Engineer: The target is a bacterial type IV toxin-antitoxin system AbiEi family antitoxin domain-containing protein.

Target sequence: MSTIQDDILARIRGQGRGKVFTPKDFLDLGSRDAADQSLSRLVKGGEIQRLGRGLYHYPRMNERLGIPLGPDLDEIAEALGRQTGSRVVPSGAVAANRLGLSTQVPAKPVYLTDGRTRQVRVGSTLFQIRHAPPKELPVGSRTGAMVFQALRHLGQAAVDDQVVARLRQALSLEQRQKLLRDAQYTTDWMAAVVRQIAQQEVDEVSHG

Starting minibinder: MFDDMSVEEKRRFLVRRFGFTVAEADAAIAAFESLEAGEDAPLPRNPLISQYIYLLENASPEIMKKIREAARR

Structure prediction before any mutation:
């Protein structure tokens, strides 16, 4: 007895806690109305939380207190992009902050999109989503977009061995492989930085 | 909820119950003060701070009761 609601819940649980969803993420499973109805019932049943119009969250739990945590802002921004079939990536300032490459805290969560410029309030957070031309939106993975936005924000002169080391620490091996593939669509200097980040010789050869 | 607590009490709660460093707790307290003044909260480096702010602004009365009880120890 597998209903669309059961299939949606299974997908949500399979992706893990902390994810933000829209009804559009489930249109392979049924109609928009069926997805909307299923998500509403899952909220009423306590399986997920509604964050706002068309936004849903499978929360992580604070186990000590037995309470659900709020959503990750980057997850919200990406879900807002999916609502309209557009891509959303952090601004360079946000990306640099997220990767630990800048001590400055951005005043506002600014994101770039290939869709329309808009502002969206979710809870107390005002998301500024700005249209950017395709040249300014990195092609490829979520990881690549974050790294290239951060590197562009810092500028070539500021990217030294410490920045490379920090990025190696921040990225898994799988993420570094994705980044290397994405580098074919970026500038020569960023591609050179990516090759340094993806170089595994120091971590494996020194003990092998 | 935080109007009932001193800054030291808020910091202690955030460190002990939410696992923040002292600096992260102070950043969260500053963000709440900005929100109370009618300003947007700054975007903190630690995304857990934003998750916590959202929780406190949107929690049901039942969840808020659990938080208040934990704050009292």
């Amino acid at each position: 007895m597998s209903t669309i609601q059961d299939d949606i819940l299974a997908r949500i649980r399979g992706q893990g806690r902390g994810k933000v969803f829209t009804p559009k993420d489930f249109l392979d499973l049924g109609s928009r109305d069926a997805a909307d109805q299923s998500l509403s019932r899952l909220v009423k049943g306590g399986e997920i939380q509604r964050l706002g119009r068309g936004l849903y969250h499978y929360p992580r739990m604070n186990e000590r207190l037995g309470i659900p945590l709020g959503p990750d802002l980057d997850e919200i921004a990406e879900a807002l992009g999916r609502q309209t079939g557009s891509r959303v990536v952090p601004s360079g300032a946000v990306a640099a902050n997220r990767l630990g490459l800048s001590t400055q805290v951005p005043a506002k969560p600014v994101y770039l999109t290939d869709g329309r410029t808009r502002q969206v309030r979710v809870g107390s957070t005002l998301f500024q989503i700005r249209h950017a031309p395709p040249k300014e939106l990195p092609v490829g993975s979520r990881t690549g977009a974050m790294v290239f936005q951060a590197l562009r924000h810092l500028g070539q002169a500021a990217v030294d061995d410490q920045v490379v080391a920090r990025l190696r620490q921040a990225l898994s091996l799988e993420q570094r492989q994705k980044l290397l593939r994405d580098a074919q669509y970026t500038t020569d200097w960023m591609a050179a930085v990516v090759r340094q980040i993806a170089q595994q010789e120091v971590d494996e050869v020194s003990h092998g | 909820m935080f109007d009932d607590m001193s800054v030291e009490e808020k910091r202690r709660f955030l460190v002990r119950r939410f696992g923040f460093t002292v600096a992260e707790a102070d950043a969260a307290i500053a963000a709440f003060e900005s929100l109370e003044a009618g300003e947007d909260a700054p975007l903190p480096r630690n995304p857990l701070i934003s998750q916590y702010i959202y929780l406190l602004e949107n929690a049901s009365p039942e969840i808020m009761k659990k938080i208040r009880e934990a704050a009292r120890r």

Analyst: All structures and binding outcomes here are computed predictions, not measurements.

Engineer: What does p.Arg17Phe/p.Leu48Arg/p.Leu55Val do to the binder?

Analyst: It is predicted to be harmful, so the starting design stays. Originally, binder Arg17 contacts target Asn62 and Leu65, Leu48 grazes target Leu69, and Leu55 rests on target Ile67. The variant cannot be placed reliably, which leaves the cause open.

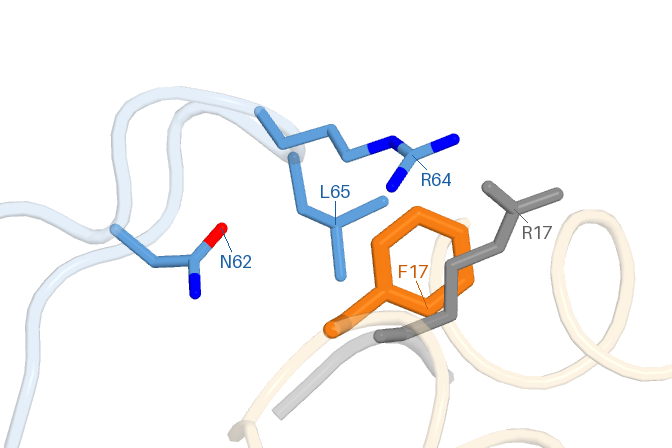
Binder edit p.Arg17Phe, with the old side chain gray, the new one orange, and target Asn62, Arg64 and Leu65 blue. Only one of the repeated predictions is pictured each time, with dashes for its possible hydrogen bonds; the text goes by what most predictions agree on, which may be fewer bonds.

Engineer: And p.Arg17Phe/p.Pro42Ala/p.Glu57Met?

Analyst: This variant is predicted to be helpful and becomes the current lead. Binder Phe17 keeps the backbone hydrogen bond to target Asn62 and lies against target Leu65, which may suit a nonpolar ring. Binder Met57 now bonds to target Ser124 through its backbone, while Ala42 only brushes the target. No single edit can be credited.

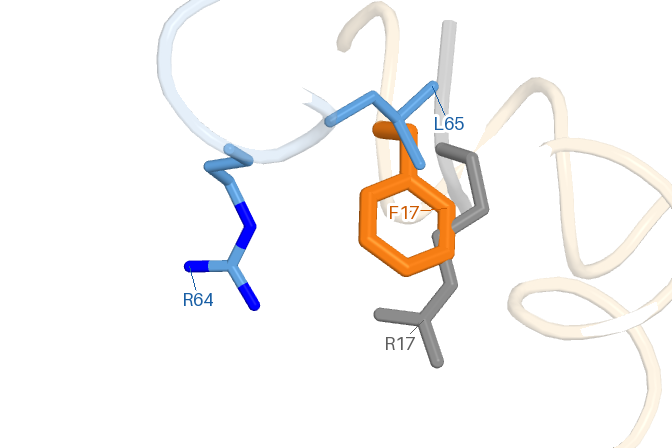
Edit p.Arg17Phe beside target Arg64 and Leu65.

Engineer: How about p.Arg16Pro/p.Leu43Phe/p.Tyr54Phe?

Analyst: It is predicted to be very helpful, and all three edits carry forward. Where binder Tyr54 touches target Leu73, Phe54 settles among target Leu51, Gly70, Pro71, Ile76 and Val122, a nonpolar patch that may prefer a ring without a hydroxyl. Binder Pro16 replaces a likely repulsion from target Arg64 with a backbone hydrogen bond, and Phe43 keeps leucine's contacts with target Thr103 and Val105. The gain belongs to the set.

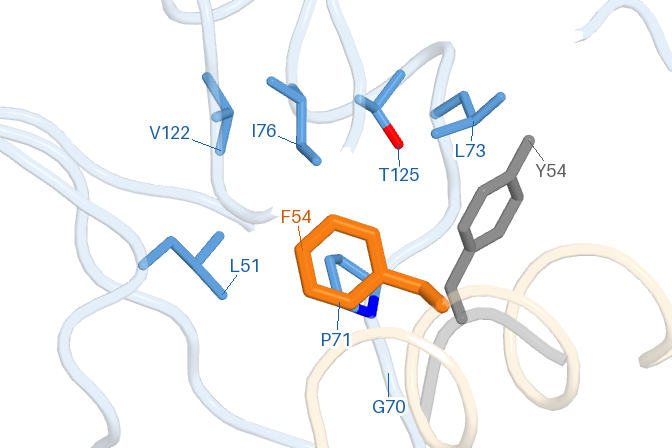
Edit p.Tyr54Phe among target Leu51, Gly70, Pro71, Leu73, Ile76 and Val122.

Engineer: What comes of p.Glu36Arg/p.Leu48Arg/p.Ile49Met?

Analyst: The predicted effect is harmful. None of the new residues holds a steady target contact, and binder position 48 loses its light touch on target Leu69. Elsewhere some contacts appear, but binder Arg45 gives up its hydrogen bond to target Gly100, so the cost may be indirect.

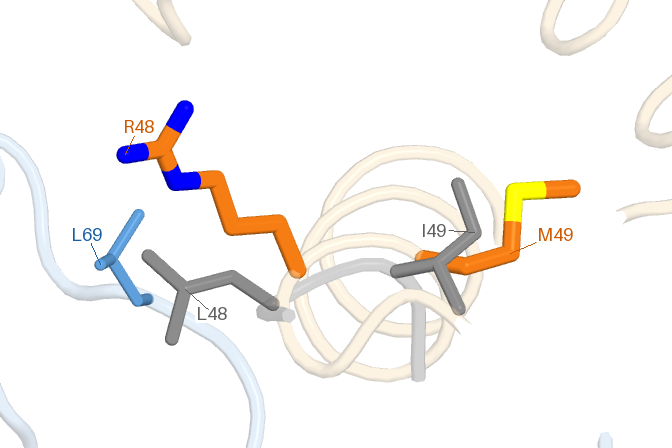
Edits p.Leu48Arg/p.Ile49Met with target Leu69.

Engineer: And p.Pro16Arg/p.Phe17Arg/p.Arg45Gly?

Analyst: That is predicted to be very harmful. Binder Arg17 keeps the ring's contacts, but Arg16 loses the backbone bond to target Arg64. Binder Gly45, lacking a side chain, neither bonds to target Gly100 nor leans on target Thr103. The backbone bond between binder Gln51 and target Gly70 also goes, suggesting wider loosening.

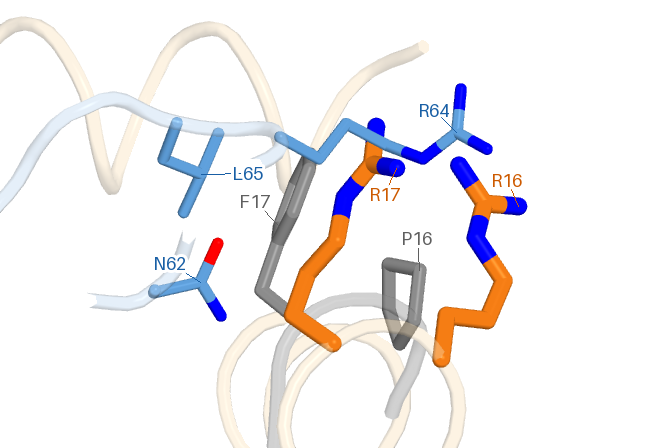
Edits p.Pro16Arg/p.Phe17Arg near target Asn62, Arg64 and Leu65.

Engineer: How does p.Ala41Pro/p.Phe43Met/p.Asn58His fare?

Analyst: It comes out as very harmful, with no dependable predicted complex. In the current lead, binder Ala41 and Phe43 pair backbone to backbone with target Val105 and Thr103, and binder Asn58 hydrogen bonds to target Ser124. Proline has no amide hydrogen and could disrupt that pairing, though the other edits may contribute.

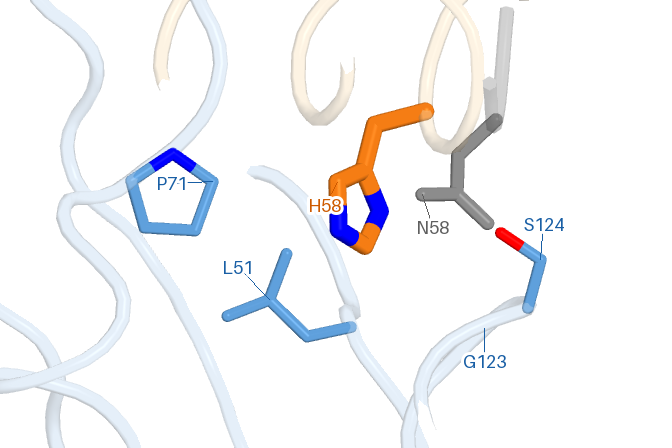
Edit p.Asn58His overlaid on the earlier design's pose, near target Gly123 and Ser124.

Engineer: What about p.Glu39Arg/p.Ala42Pro/p.Arg45Gln?

Analyst: These edits are predicted to be very harmful, leaving the binder's position uncertain. Beforehand, binder Glu39 only skims target Ala107, while binder Ala42 and Arg45 lie against target Thr103. Proline might distort this loop, and the shorter glutamine might miss arginine's bond to target Gly100.

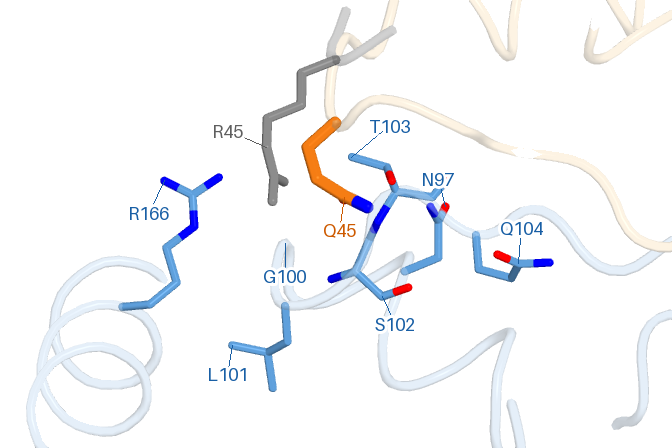
Edit p.Arg45Gln overlaid on the earlier design's pose, with target Gly100, Thr103 and Arg166.

Engineer: And p.Ile53Leu/p.Asn58Phe/p.Ala70Pro?

Analyst: The prediction is very harmful, without a trustworthy docking. In the current lead, binder Ile53 meets target Val105 and Ala70 grazes target Leu65. Phenylalanine cannot supply binder Asn58's side-chain hydrogen bonding, and proline may disturb the binder's last helix.

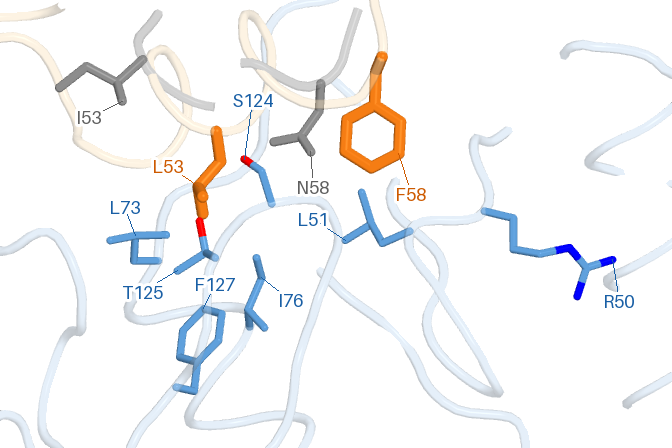
Edits p.Ile53Leu/p.Asn58Phe overlaid on the earlier design's pose, with target Leu51, Leu73 and Ser124.

Engineer: What does p.Ile53Lys/p.Phe54His/p.Leu55Phe give?

Analyst: A very harmful predicted result, and no reliable arrangement. The original binder residues cover nonpolar surface, including target Val105, Val122 and Leu69 respectively. Lysine and histidine probably fit such surface poorly, and the bulkier Phe55 could crowd it.

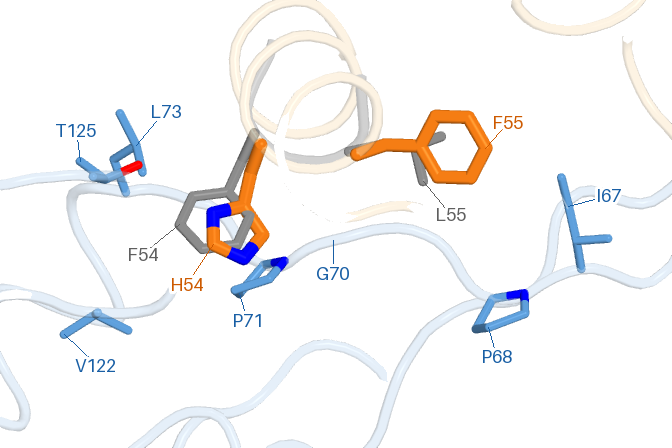
Edits p.Phe54His/p.Leu55Phe near target Ile67, Gly70, Pro71 and Val122.

Engineer: And p.Pro16Leu/p.Phe17Met/p.Ala42Gly?

Analyst: This is predicted to be harmless, about level with the current lead, which stays. Binder Leu16 and Met17 preserve the backbone bonds to target Arg64 and Asn62, and methionine still covers target Leu65. Binder Gly42 eases off target Thr103. Bonds made by the backbone may explain the tolerance for different side chains.

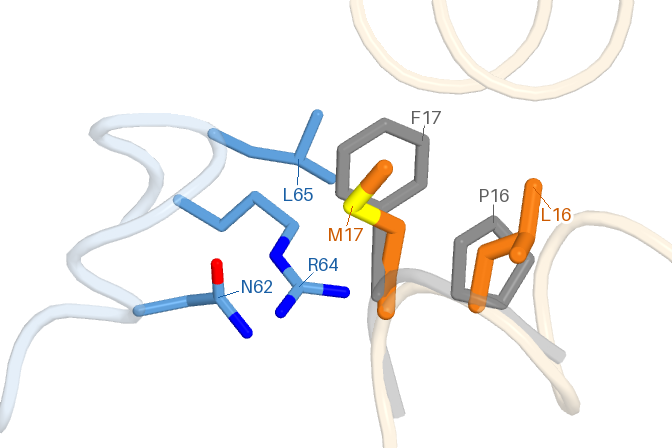
Edits p.Pro16Leu/p.Phe17Met beside target Asn62, Arg64 and Leu65.

Engineer: How about p.Phe13Tyr/p.Gln51Tyr/p.Asn58Tyr?

Analyst: Together they are predicted to be very harmful, and no clear binding mode emerges. A hydroxyl arrives where binder Phe13 meets target Leu65. Large rings also replace binder Gln51, against target Gly70 to Asp72, and binder Asn58, against target Gly123 and Ser124. Either site may lack room.

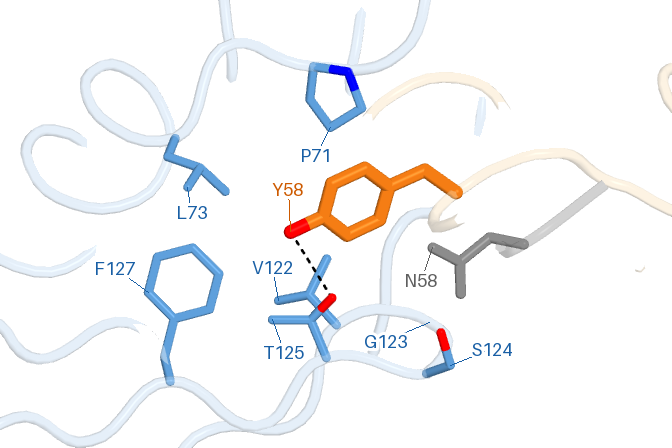
Edit p.Asn58Tyr with target Val122, Gly123 and Ser124.

Engineer: What about p.Val7Thr/p.Ala37Ser/p.Leu55Val?

Analyst: It is predicted to be helpful and takes over as the current lead. Binder Thr7 and Ser37 have no lasting target contact, and Val55 rests on target Leu69 as leucine does. Binder Phe17 even loses its bond to target Asn62, so the contacts do not explain the gain. Since p.Leu55Val also appears in the harmful first variant, context seems to matter.

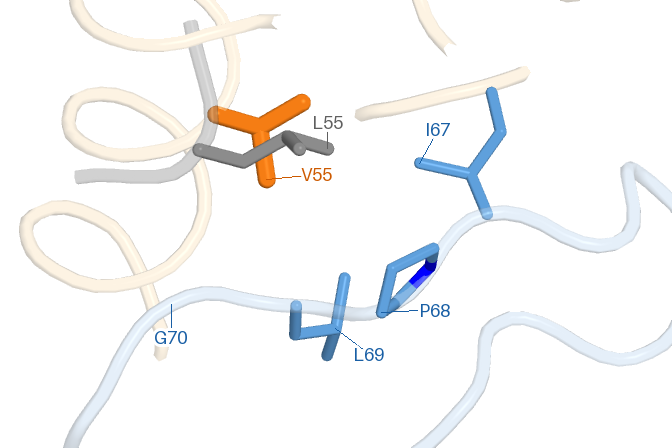
Edit p.Leu55Val alongside target Ile67, Pro68, Leu69 and Gly70.

Engineer: And p.Phe17Met/p.Leu48Val/p.Phe54Tyr?

Analyst: That set is predicted to be harmful. Binder Phe17 now spans target Asn62, Leu65, Ile67 and Leu69, of which methionine keeps only Leu65. Binder Val48 leaves target Leu69, and Tyr54 brings a hydroxyl to the patch around target Val122. Methionine is tolerated in an earlier variant, so the hydroxyl may matter, but nothing isolates it.

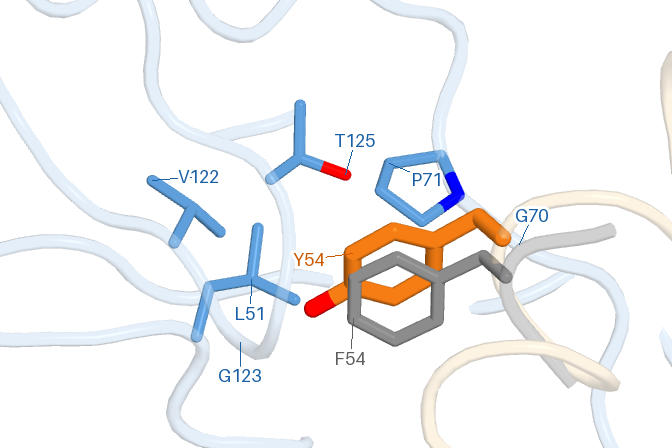
Edit p.Phe54Tyr among target Leu51, Gly70, Pro71 and Val122.

Engineer: What follows from p.Phe13Tyr/p.Arg45Glu/p.Lys66Arg?

Analyst: The predictions call it very harmful and give no credible complex. Although binder Arg45 sits near the like-charged target Arg166, glutamate cannot donate its hydrogen bond to the target Gly100 backbone, which may outweigh any new attraction. Binder Phe13 and Lys66 both touch target Ile67, so their replacement could also hurt.

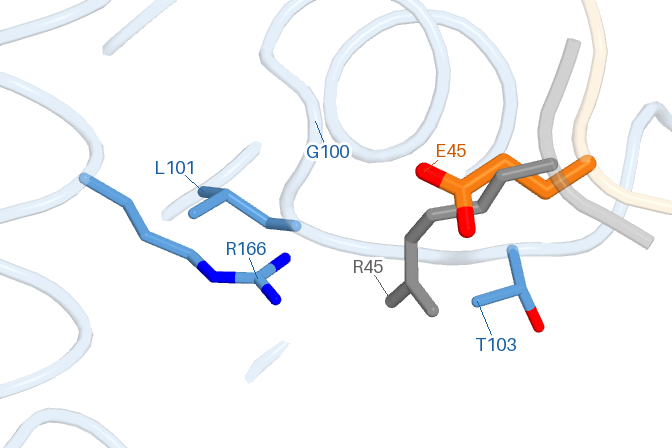
Edit p.Arg45Glu near target Gly100, Thr103 and Arg166.

Engineer: And p.Ala41Lys/p.Phe43Tyr/p.Gln51Glu?

Analyst: It is predicted to be very harmful, with the docking unresolved. Each edited binder position pairs with target backbone in the current lead. Larger side chains might strain the pairing at target Thr103 and Val105, and binder Glu51 might repel target Asp72.

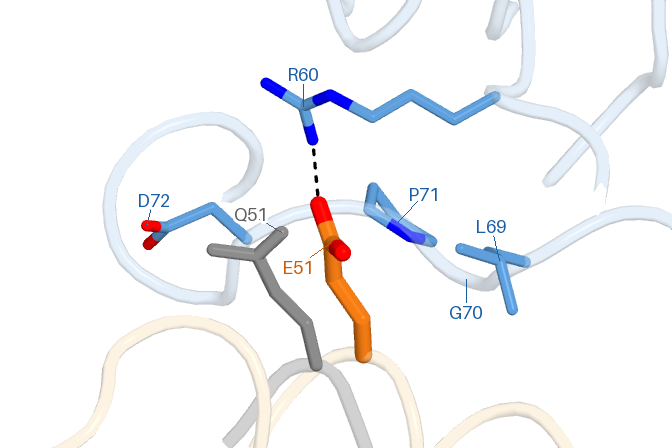
Edit p.Gln51Glu beside target Gly70, Pro71 and Asp72.

Engineer: How does p.Glu39Asp/p.Phe43Leu/p.Phe54His do?

Analyst: Very harmful is the prediction, and the binder finds no convincing placement. Binder Glu39 is peripheral, and Leu43 makes the same contacts as phenylalanine in an earlier lead. That points tentatively to the polar His54 facing target Pro71 and Val122.

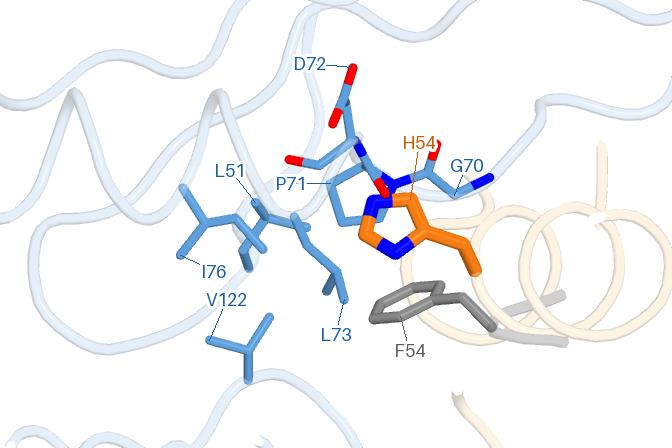
Edit p.Phe54His overlaid on the earlier design's pose, with target Gly70, Pro71 and Val122.

Engineer: What about p.Phe17Glu/p.Phe43Leu/p.Asn58Phe?

Analyst: This is predicted to be very harmful, with no firm geometry to inspect. Binder Glu17 would put a charge by target Leu65, Ile67 and Leu69, Leu43 would offer target Val105 a smaller partner, and Phe58 would forfeit side-chain bonding to target Ser124. Any of these could contribute.

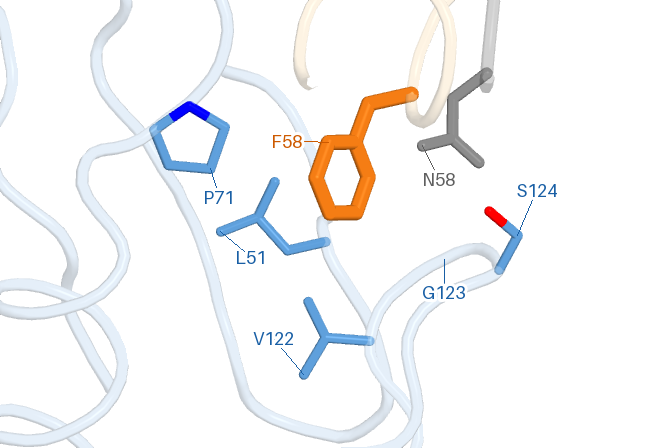
Edit p.Asn58Phe near target Val122, Gly123 and Ser124.

Engineer: Which design is best overall?

Analyst: The one carrying p.Val7Thr/p.Arg16Pro/p.Arg17Phe/p.Ala37Ser/p.Pro42Ala/p.Leu43Phe/p.Tyr54Phe/p.Leu55Val/p.Glu57Met. It is predicted to be far better than the start, with a confidently modelled interface.

Its sequence: MFDDMSTEEKRRFLVPFFGFTVAEADAAIAAFESLESGEDAAFPRNPLISQYIFVLMNASPEIMKKIREAARR

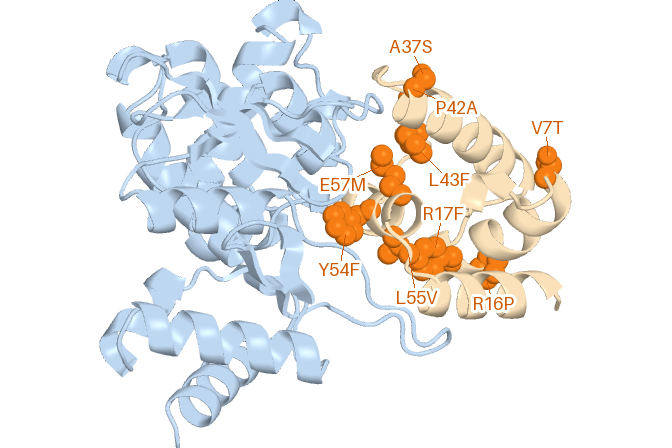
The whole final complex, with the target pale blue, the binder pale orange and side chains that differ from the start as orange spheres.

Engineer: What does this target want from a binder?

Analyst: The predictions favor nonpolar cover: binder Phe54 against target Gly70, Pro71 and Val122, and binder Phe13, Phe17, Val55 and Ile63 along target Leu65 to Leu69. They also favor backbone pairing, from binder Ala41, Phe43 and Gln51 to target Val105, Thr103 and Gly70. Hydrogen-bonding side chains complete the interface, with binder Arg45 reaching target Gly100 and binder Asn58 reaching target Ser124.

They disfavor binders with histidine at 54, tyrosine at 13, aromatic rings at 58, proline at 41 or 42, arginine at 48, or a replacement for Arg45. New charges facing the nonpolar patches also look risky. Because the edits come in groups, each preference for a single position remains an inference.